# Editing a minibinder against Gar1

The target is the H/ACA RNA-protein complex protein Gar1 from a Candidatus Bathyarchaeota archaeon.

Target sequence: MRRLGKILHASKSRSLIVKLEKPTPPKPGSKVFDEKLKEVGIVTDVFGPVSSPYVSIKPLITKLENYVGKTVYVLKD

Starting binder: GPEAERSYAEVDPEGIIEIHLFGGGGIYAFVIVEDGRLFFSERPLDEPASPDNYYRKSATVTEADVERFRTLSARELLAELRRLMQ

In silico complex, binder last:
């Protein structure tokens, strides 16, 4: 597992937005997990500055607001 | 048509803007405003994201520009962002 960062917020489109802690982004289509290894979604887009990118996640969970502030992970490439 | 009713732009307090235009040639776009800089990427709805999108374009913007963005429709905002990136 590789840590991405914390979920900043949930958008109106029901995307979860994460600011990456490190510059290396996950591949679009990567499965995203919480700290208990529950699958929370799939990476859709990577955007923003090269040095601190953001990712959007298509959620597989409900009640997205409960995930704001949680740390999320992807499988190692 | 009904896709115009589903098109939207969201400008959040963190400076993240999400634009979703439906219809023929539909567009999904993300914008980040950080430290007076605007980073813009867009893709067709029917194509997967590409790493090439998130390194492409930035422009200098003011707080007044961001407030103005909040007043625009999704189509107006997308057109404005494309103009700023010329």
């Amino acid at each position: 597992m590789r840590r991405l960062g914390k979920i900043l917020h949930a958008s109106k489109s029901r995307s979860l937005i994460v600011k990456l802690e490190k510059p290396t982004p996950p591949k679009p289509g990567s499965k995203v997990f919480d700290e208990k290894l529950k699958e929370v979604g799939i990476v859709t887009d990577v955007f923003g500055p090269v040095s601190s990118p953001y990712v959007s996640i298509k959620p597989l969970i409900t009640k997205l607001e409960n995930y704001v502030g949680k740390t999320v992970y992807v499988l190692k490439d | 048509g009904p896709e115009a009713e589903r098109s939207y732009a969201e400008v959040d307090p963190e400076g993240i803007i999400e634009i979703h235009l439906f219809g023929g040639g539909g567009i999904y776009a993300f914008v980040i405003v950080e430290d007076g800089r605007l980073f813009f990427s867009e893709r067709p709805l029917d194509e997967p994201a590409s790493p090439d999108n998130y390194y492409r374009k930035s422009a200098t913007v003011t707080e007044a520009d961001v407030e103005r963005f909040r007043t625009l429709s999704a189509r107006e905002l997308l057109a404005e962002l494309r103009r700023l990136m010329q």

All structures and binding outcomes here are computed predictions, not measurements.

## Step 1: A to T at position 49, Y to V at position 55

What do two branched residues do in the binder's loops?

Prediction: Binding is about the same as in the starting design, which remains the parent. Binder A49 rests on target T44, while T49 also hydrogen bonds to that residue's backbone and reaches target P28 and D45. Binder V55 only grazes the target. The added contacts bring no clear benefit.

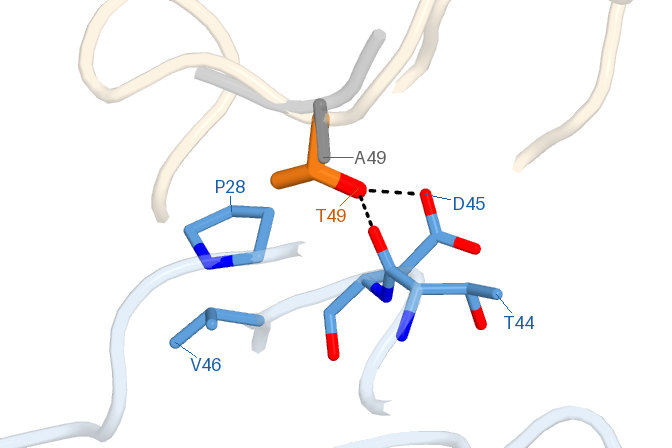
A to T at position 49, with the old side chain gray, the new one orange, and target P28, T44, D45 and V46 blue. The close-ups each come from a single predicted structure, whose polar contacts are dashed; the text goes by what most predictions agree on, which may be fewer bonds.

## Step 2: I to H at position 32, A to L at position 49

How do histidine in strand 3 and leucine in a loop fare?

Prediction: Binding is weaker, so the parent stays. Binder I32 lies against target F47, G48 and Y54, and binder A49 against target T44. The variant cannot be placed reliably, but polar histidine may suit that greasy aromatic patch poorly.

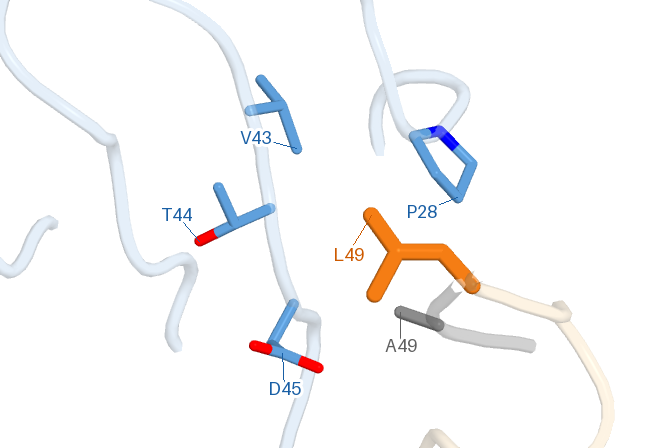
A to L at position 49, with target P28, V43, T44 and D45.

## Step 3: E to W at position 10, Y to L at position 54

What follows from making strand 1 and a loop more hydrophobic?

Prediction: Binding hardly changes, and neither edit is kept. Binder W10 still touches target S11 but loses the glutamate's hydrogen bond to the target K12 backbone. Binder L54 keeps target V46 and adds F47, so gains and losses may cancel.

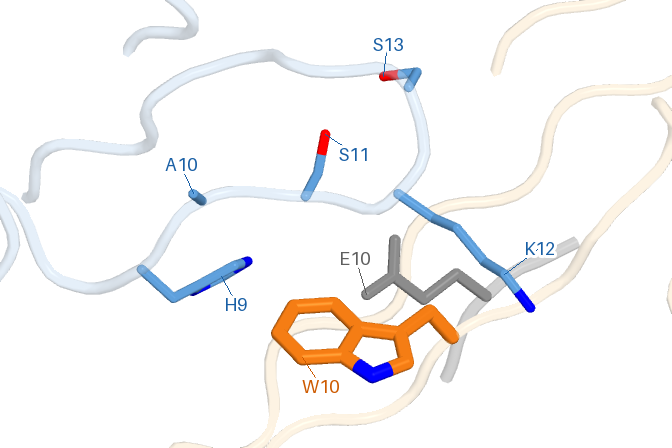
E to W at position 10, with target H9 through S13.

## Step 4: D to A at position 12, Y to P at position 54

What if strand 1 sheds a charge and a loop takes a proline?

Prediction: Binding is stronger, and this becomes the parent. Binder A12 stays against target H9 without the aspartate's hydrogen bond. Binder P54 gives up the tyrosine's contact with target V46 and has no consistent partner here. These losses do not explain the gain, though proline may stiffen the loop.

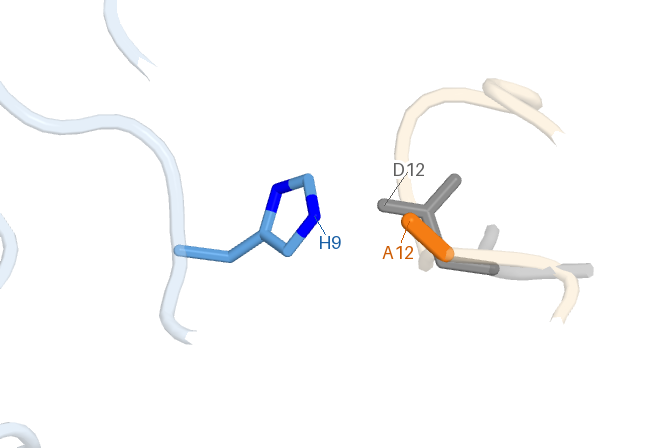
D to A at position 12, with target H9.

## Step 5: F to L at position 39, R to S at position 56

How does the binder respond to smaller side chains in strand 4 and a loop?

Prediction: Binding is far weaker, and both edits are dropped. In the parent, F39 covers target G48 and P49, while R56 lies along target F47 and V50 and hydrogen bonds to the G48 backbone. The variant has no dependable placement. Serine may be too short to replace arginine, though the edits are not separated here.

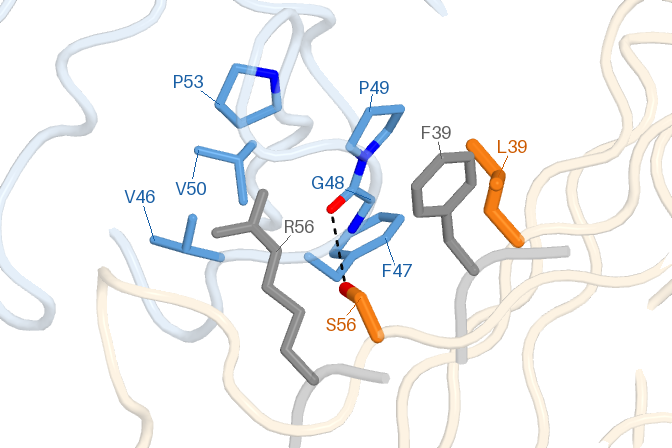
R to S at position 56 and F to L at position 39, with target V46 through V50 and P53.

## Step 6: Y to K at position 28, F to W at position 30, I to V at position 32

What comes of reshaping the face of strand 3?

Prediction: The variant binds more strongly, and all three edits carry forward. Binder W30 keeps the phenylalanine's contacts with target D45, F47 and S56, adding I17 and a hydrogen bond to D45. Binder V32 retains target F47 and Y54 and adds G48 and P49, perhaps by sitting closer. Binder K28 only brushes target D45, where tyrosine packed. No single edit can take the credit.

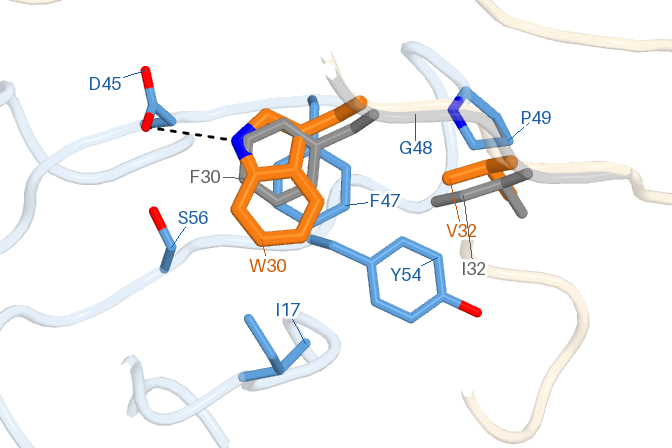
F to W at position 30 and I to V at position 32, with target I17, D45, F47, G48, P49, Y54 and S56.

## Step 7: W to F at position 30, Y to T at position 55

What happens when phenylalanine returns alongside a loop threonine?

Prediction: Binding is stronger, giving a new parent. Binder F30 keeps packing against target D45 and F47 but loses the tryptophan's other contacts, and neither residue at binder position 55 engages the target consistently. Binder K28 now forms a salt bridge with target D45, which may outweigh the lost hydrogen bond.

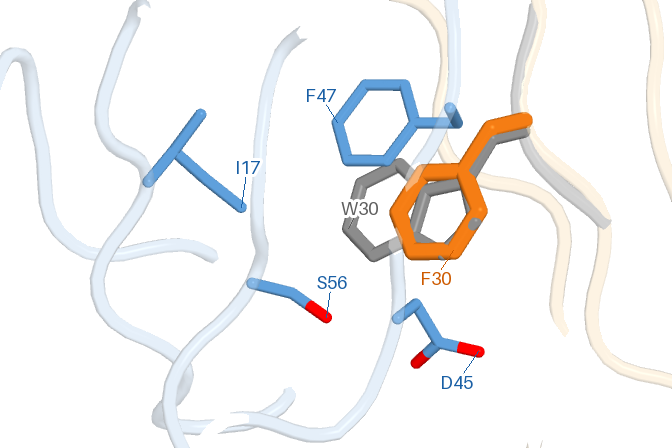
W to F at position 30, with target I17, D45, F47 and S56.

## Step 8: I to L at position 16, V to F at position 32

Does the shape of the hydrophobic residues in strands 2 and 3 matter?

Prediction: Binding is much weaker, and the parent stands. Binder I16 and V32 both meet target F47 and Y54. No trustworthy arrangement emerges for the variant. A phenyl ring may crowd this shared patch, and leucine's different branching could also contribute.

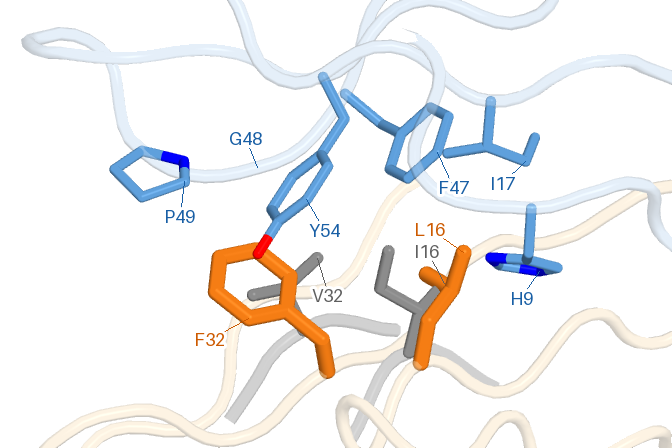
V to F at position 32 and I to L at position 16, with target H9, I17, F47, G48, P49 and Y54.

## Step 9: Y to A at position 8, E to L at position 18

What if nonpolar residues replace polar groups in strands 1 and 2?

Prediction: Far weaker binding rules this pair out. Binder Y8 leans on target K12 and hydrogen bonds to the S13 backbone, while binder E18 bonds to target S11 and S13. The variant's position is uncertain, but neither new side chain can hydrogen bond, a plausible cost beside these serines.

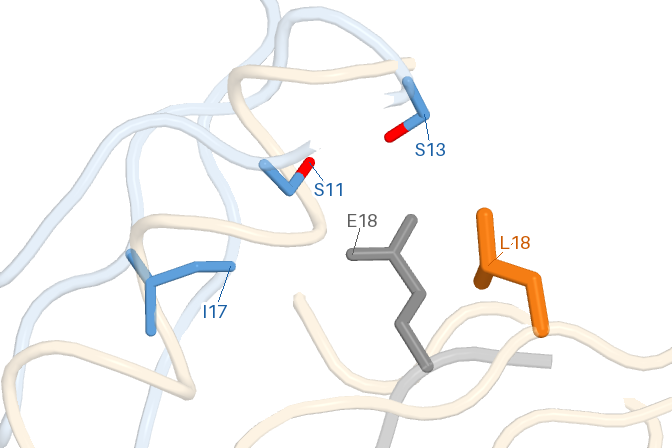
E to L at position 18, with the variant overlaid on the parent's pose beside target S11, S13 and I17.

## Step 10: G to P at position 24, N to S at position 53

Do loop residues without a regular target partner make a difference?

Prediction: Binding comes out stronger, and both edits are kept. Binder P24 still has no partner, and S53 just skims target V46. Elsewhere, binder Y8 gains side-chain contact with target S13, while binder R56 loses target F47 and G48. The contacts offer no clear explanation, though proline may restrain the loop.

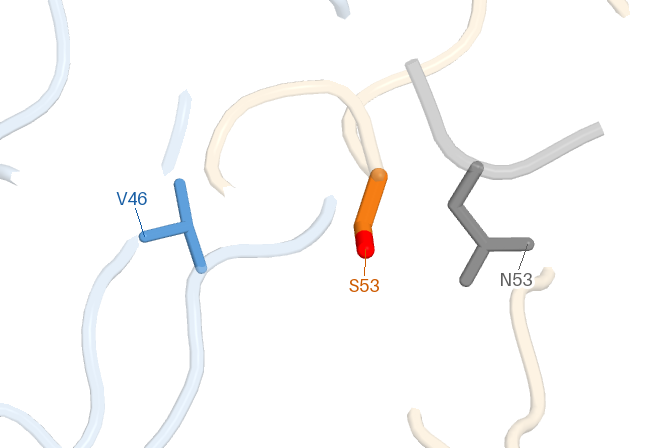
N to S at position 53, with the old binder overlaid on the new pose beside target V46.

## Step 11: H to I at position 20, V to A at position 31

What about residues in strands 2 and 3 that make no lasting target contact?

Prediction: Stronger binding makes this the parent. Binder I20 lightly touches target S13, and A31 stays uninvolved. Binder I16 gains target I17, while binder Y8 regains target K12 and shifts its hydrogen bond to the S13 backbone. The benefit may be indirect, through how the sheet sits.

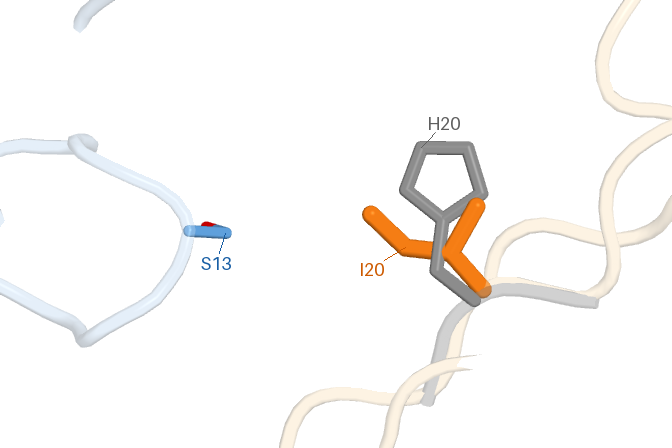
H to I at position 20, with target S13.

## Step 12: I to Q at position 16, A to K at position 49

How do long polar side chains fare in strand 2 and a loop?

Prediction: Binding weakens, so neither is kept. Binder Q16 holds target Y54 and hydrogen bonds to H9, but loses the isoleucine's packing against I17 and F47. Binder K49 gives up the alanine's contacts with target P28 and D45. The new bond apparently cannot repay the lost packing.

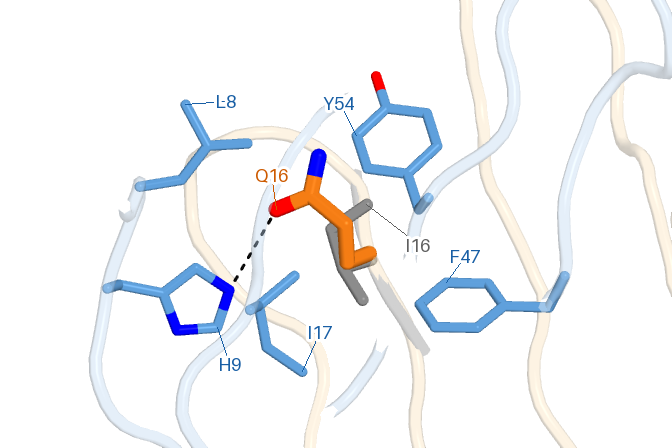
I to Q at position 16, with target L8, H9, I17, F47 and Y54.

## Step 13: S to V at position 50, T to I at position 55

What happens when two loop residues trade hydroxyls for hydrocarbon?

Prediction: The variant binds more weakly and is set aside. In this parent, the T55 backbone hydrogen bonds to the backbone of target G48 and V50, whereas I55 merely grazes that stretch. Binder position 50 touches little either way. The edits may alter the loop shape that allows backbone pairing.

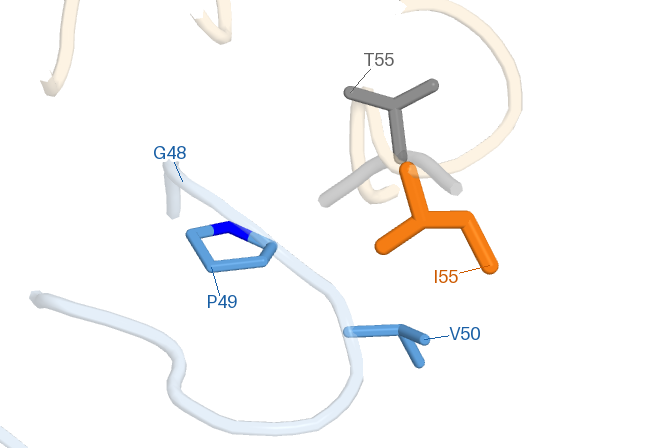
T to I at position 55, with target G48, P49 and V50.

## Step 14: I to V at position 16, F to L at position 39

What do smaller hydrophobic residues do in strands 2 and 4?

Prediction: Binding is essentially unchanged, and the parent stays. Binder V16 preserves contact with target I17, F47 and Y54 and adds H9. Binder L39 covers target G48 and P49 as phenylalanine does. This tolerance points toward serine at binder position 56 as the problem in step 5, although the parent differs.

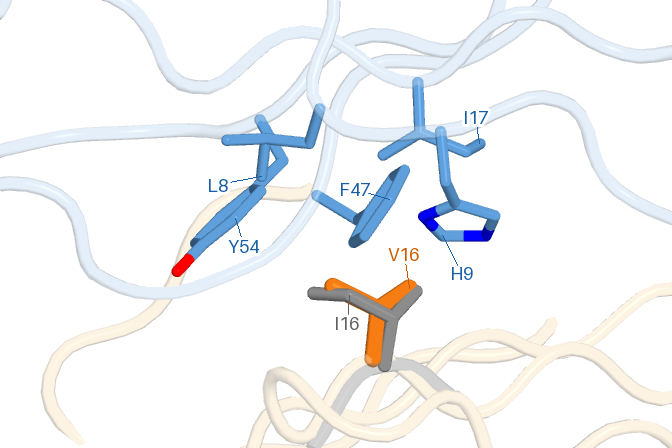
I to V at position 16, with target L8, H9, I17, F47 and Y54.

## Step 15: I to T at position 16, R to F at position 43

What if strand 2 gains a hydroxyl and strand 4 swaps charge for a ring?

Prediction: Binding is far weaker, and the edits are discarded. The binder sits differently, with T16 no longer holding target I17, F47 or Y54. Binder F43 meets target F47 in place of the arginine's salt bridge to D45. Either loss could unseat the original arrangement.

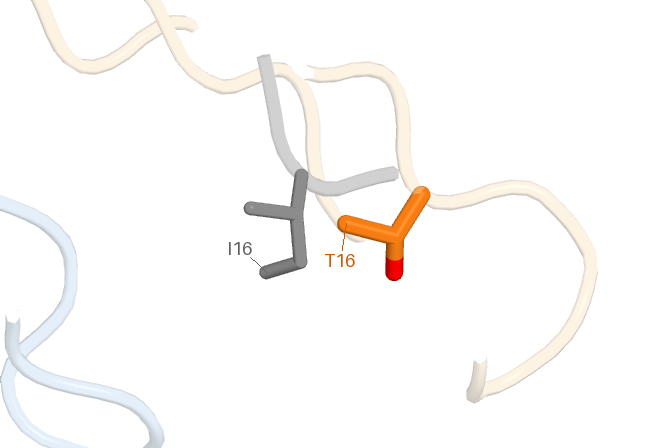
I to T at position 16, with the old binder overlaid on the new pose and no target residue near enough to draw.

## Step 16: Y to T at position 8, E to D at position 10, R to M at position 56

How do shorter side chains perform in strand 1 and a loop?

Prediction: Binding stays about level, so the parent is retained. Binder T8 loses most of the tyrosine's hold on target K12 and S13. New hydrogen bonds may compensate, linking binder D10, A9 and E18 to target H9, K12 and S15, respectively. Binder M56 rests on target V50 as arginine does.

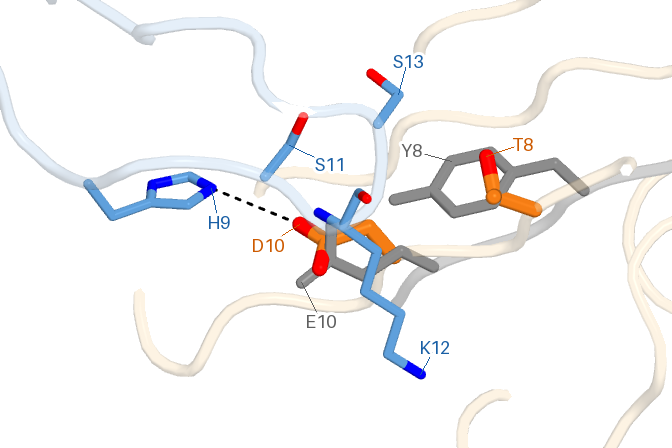
E to D at position 10 and Y to T at position 8, with target H9, S11, K12 and S13.

## What Gar1 wants from a binder

The best design comes from step 11, with far stronger predicted binding than the start.

Final binder: GPEAERSYAEVAPEGIIEIILFGPGGIKAFAVVEDGRLFFSERPLDEPASPDSPTRKSATVTEADVERFRTLSARELLAELRRLMQ

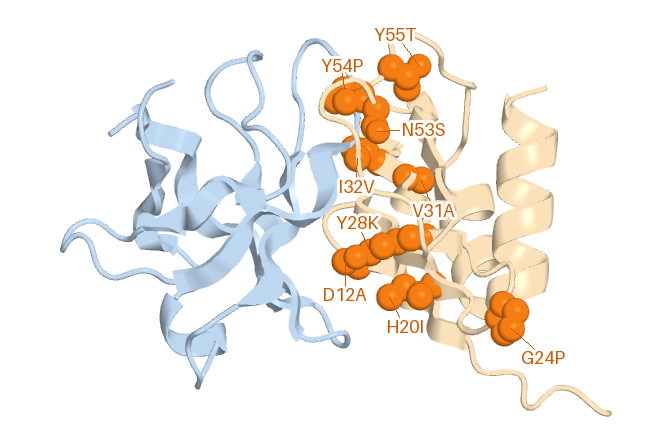
The final complex, with the target pale blue, the binder pale orange, and side chains that differ from the start as orange spheres.

The predictions favor a compact hydrophobic center over target I17, F47, P49 and Y54. On the binder, that means isoleucine or valine at 16 and 32, phenylalanine at 30 (tryptophan also fits), and phenylalanine or leucine at 39.

Around it, they favor matched polar groups. Binder Y8, E10 and E18 hydrogen bond along target S11 to S13, binder K28 and R43 pair with target D45, and binder E34 pairs with target K19. In the binder's loop, P54 ends up against target V46 and F47, T55 pairs with the target backbone, and a long side chain at 56 reaches target V50.

Because edits come in groups, the warnings are inferences. The predictions disfavor polar residues at binder position 16, rings at 32, serine at 56, greasy replacements at 50 and 55 together, and stripping the polar groups from 8 and 18 together.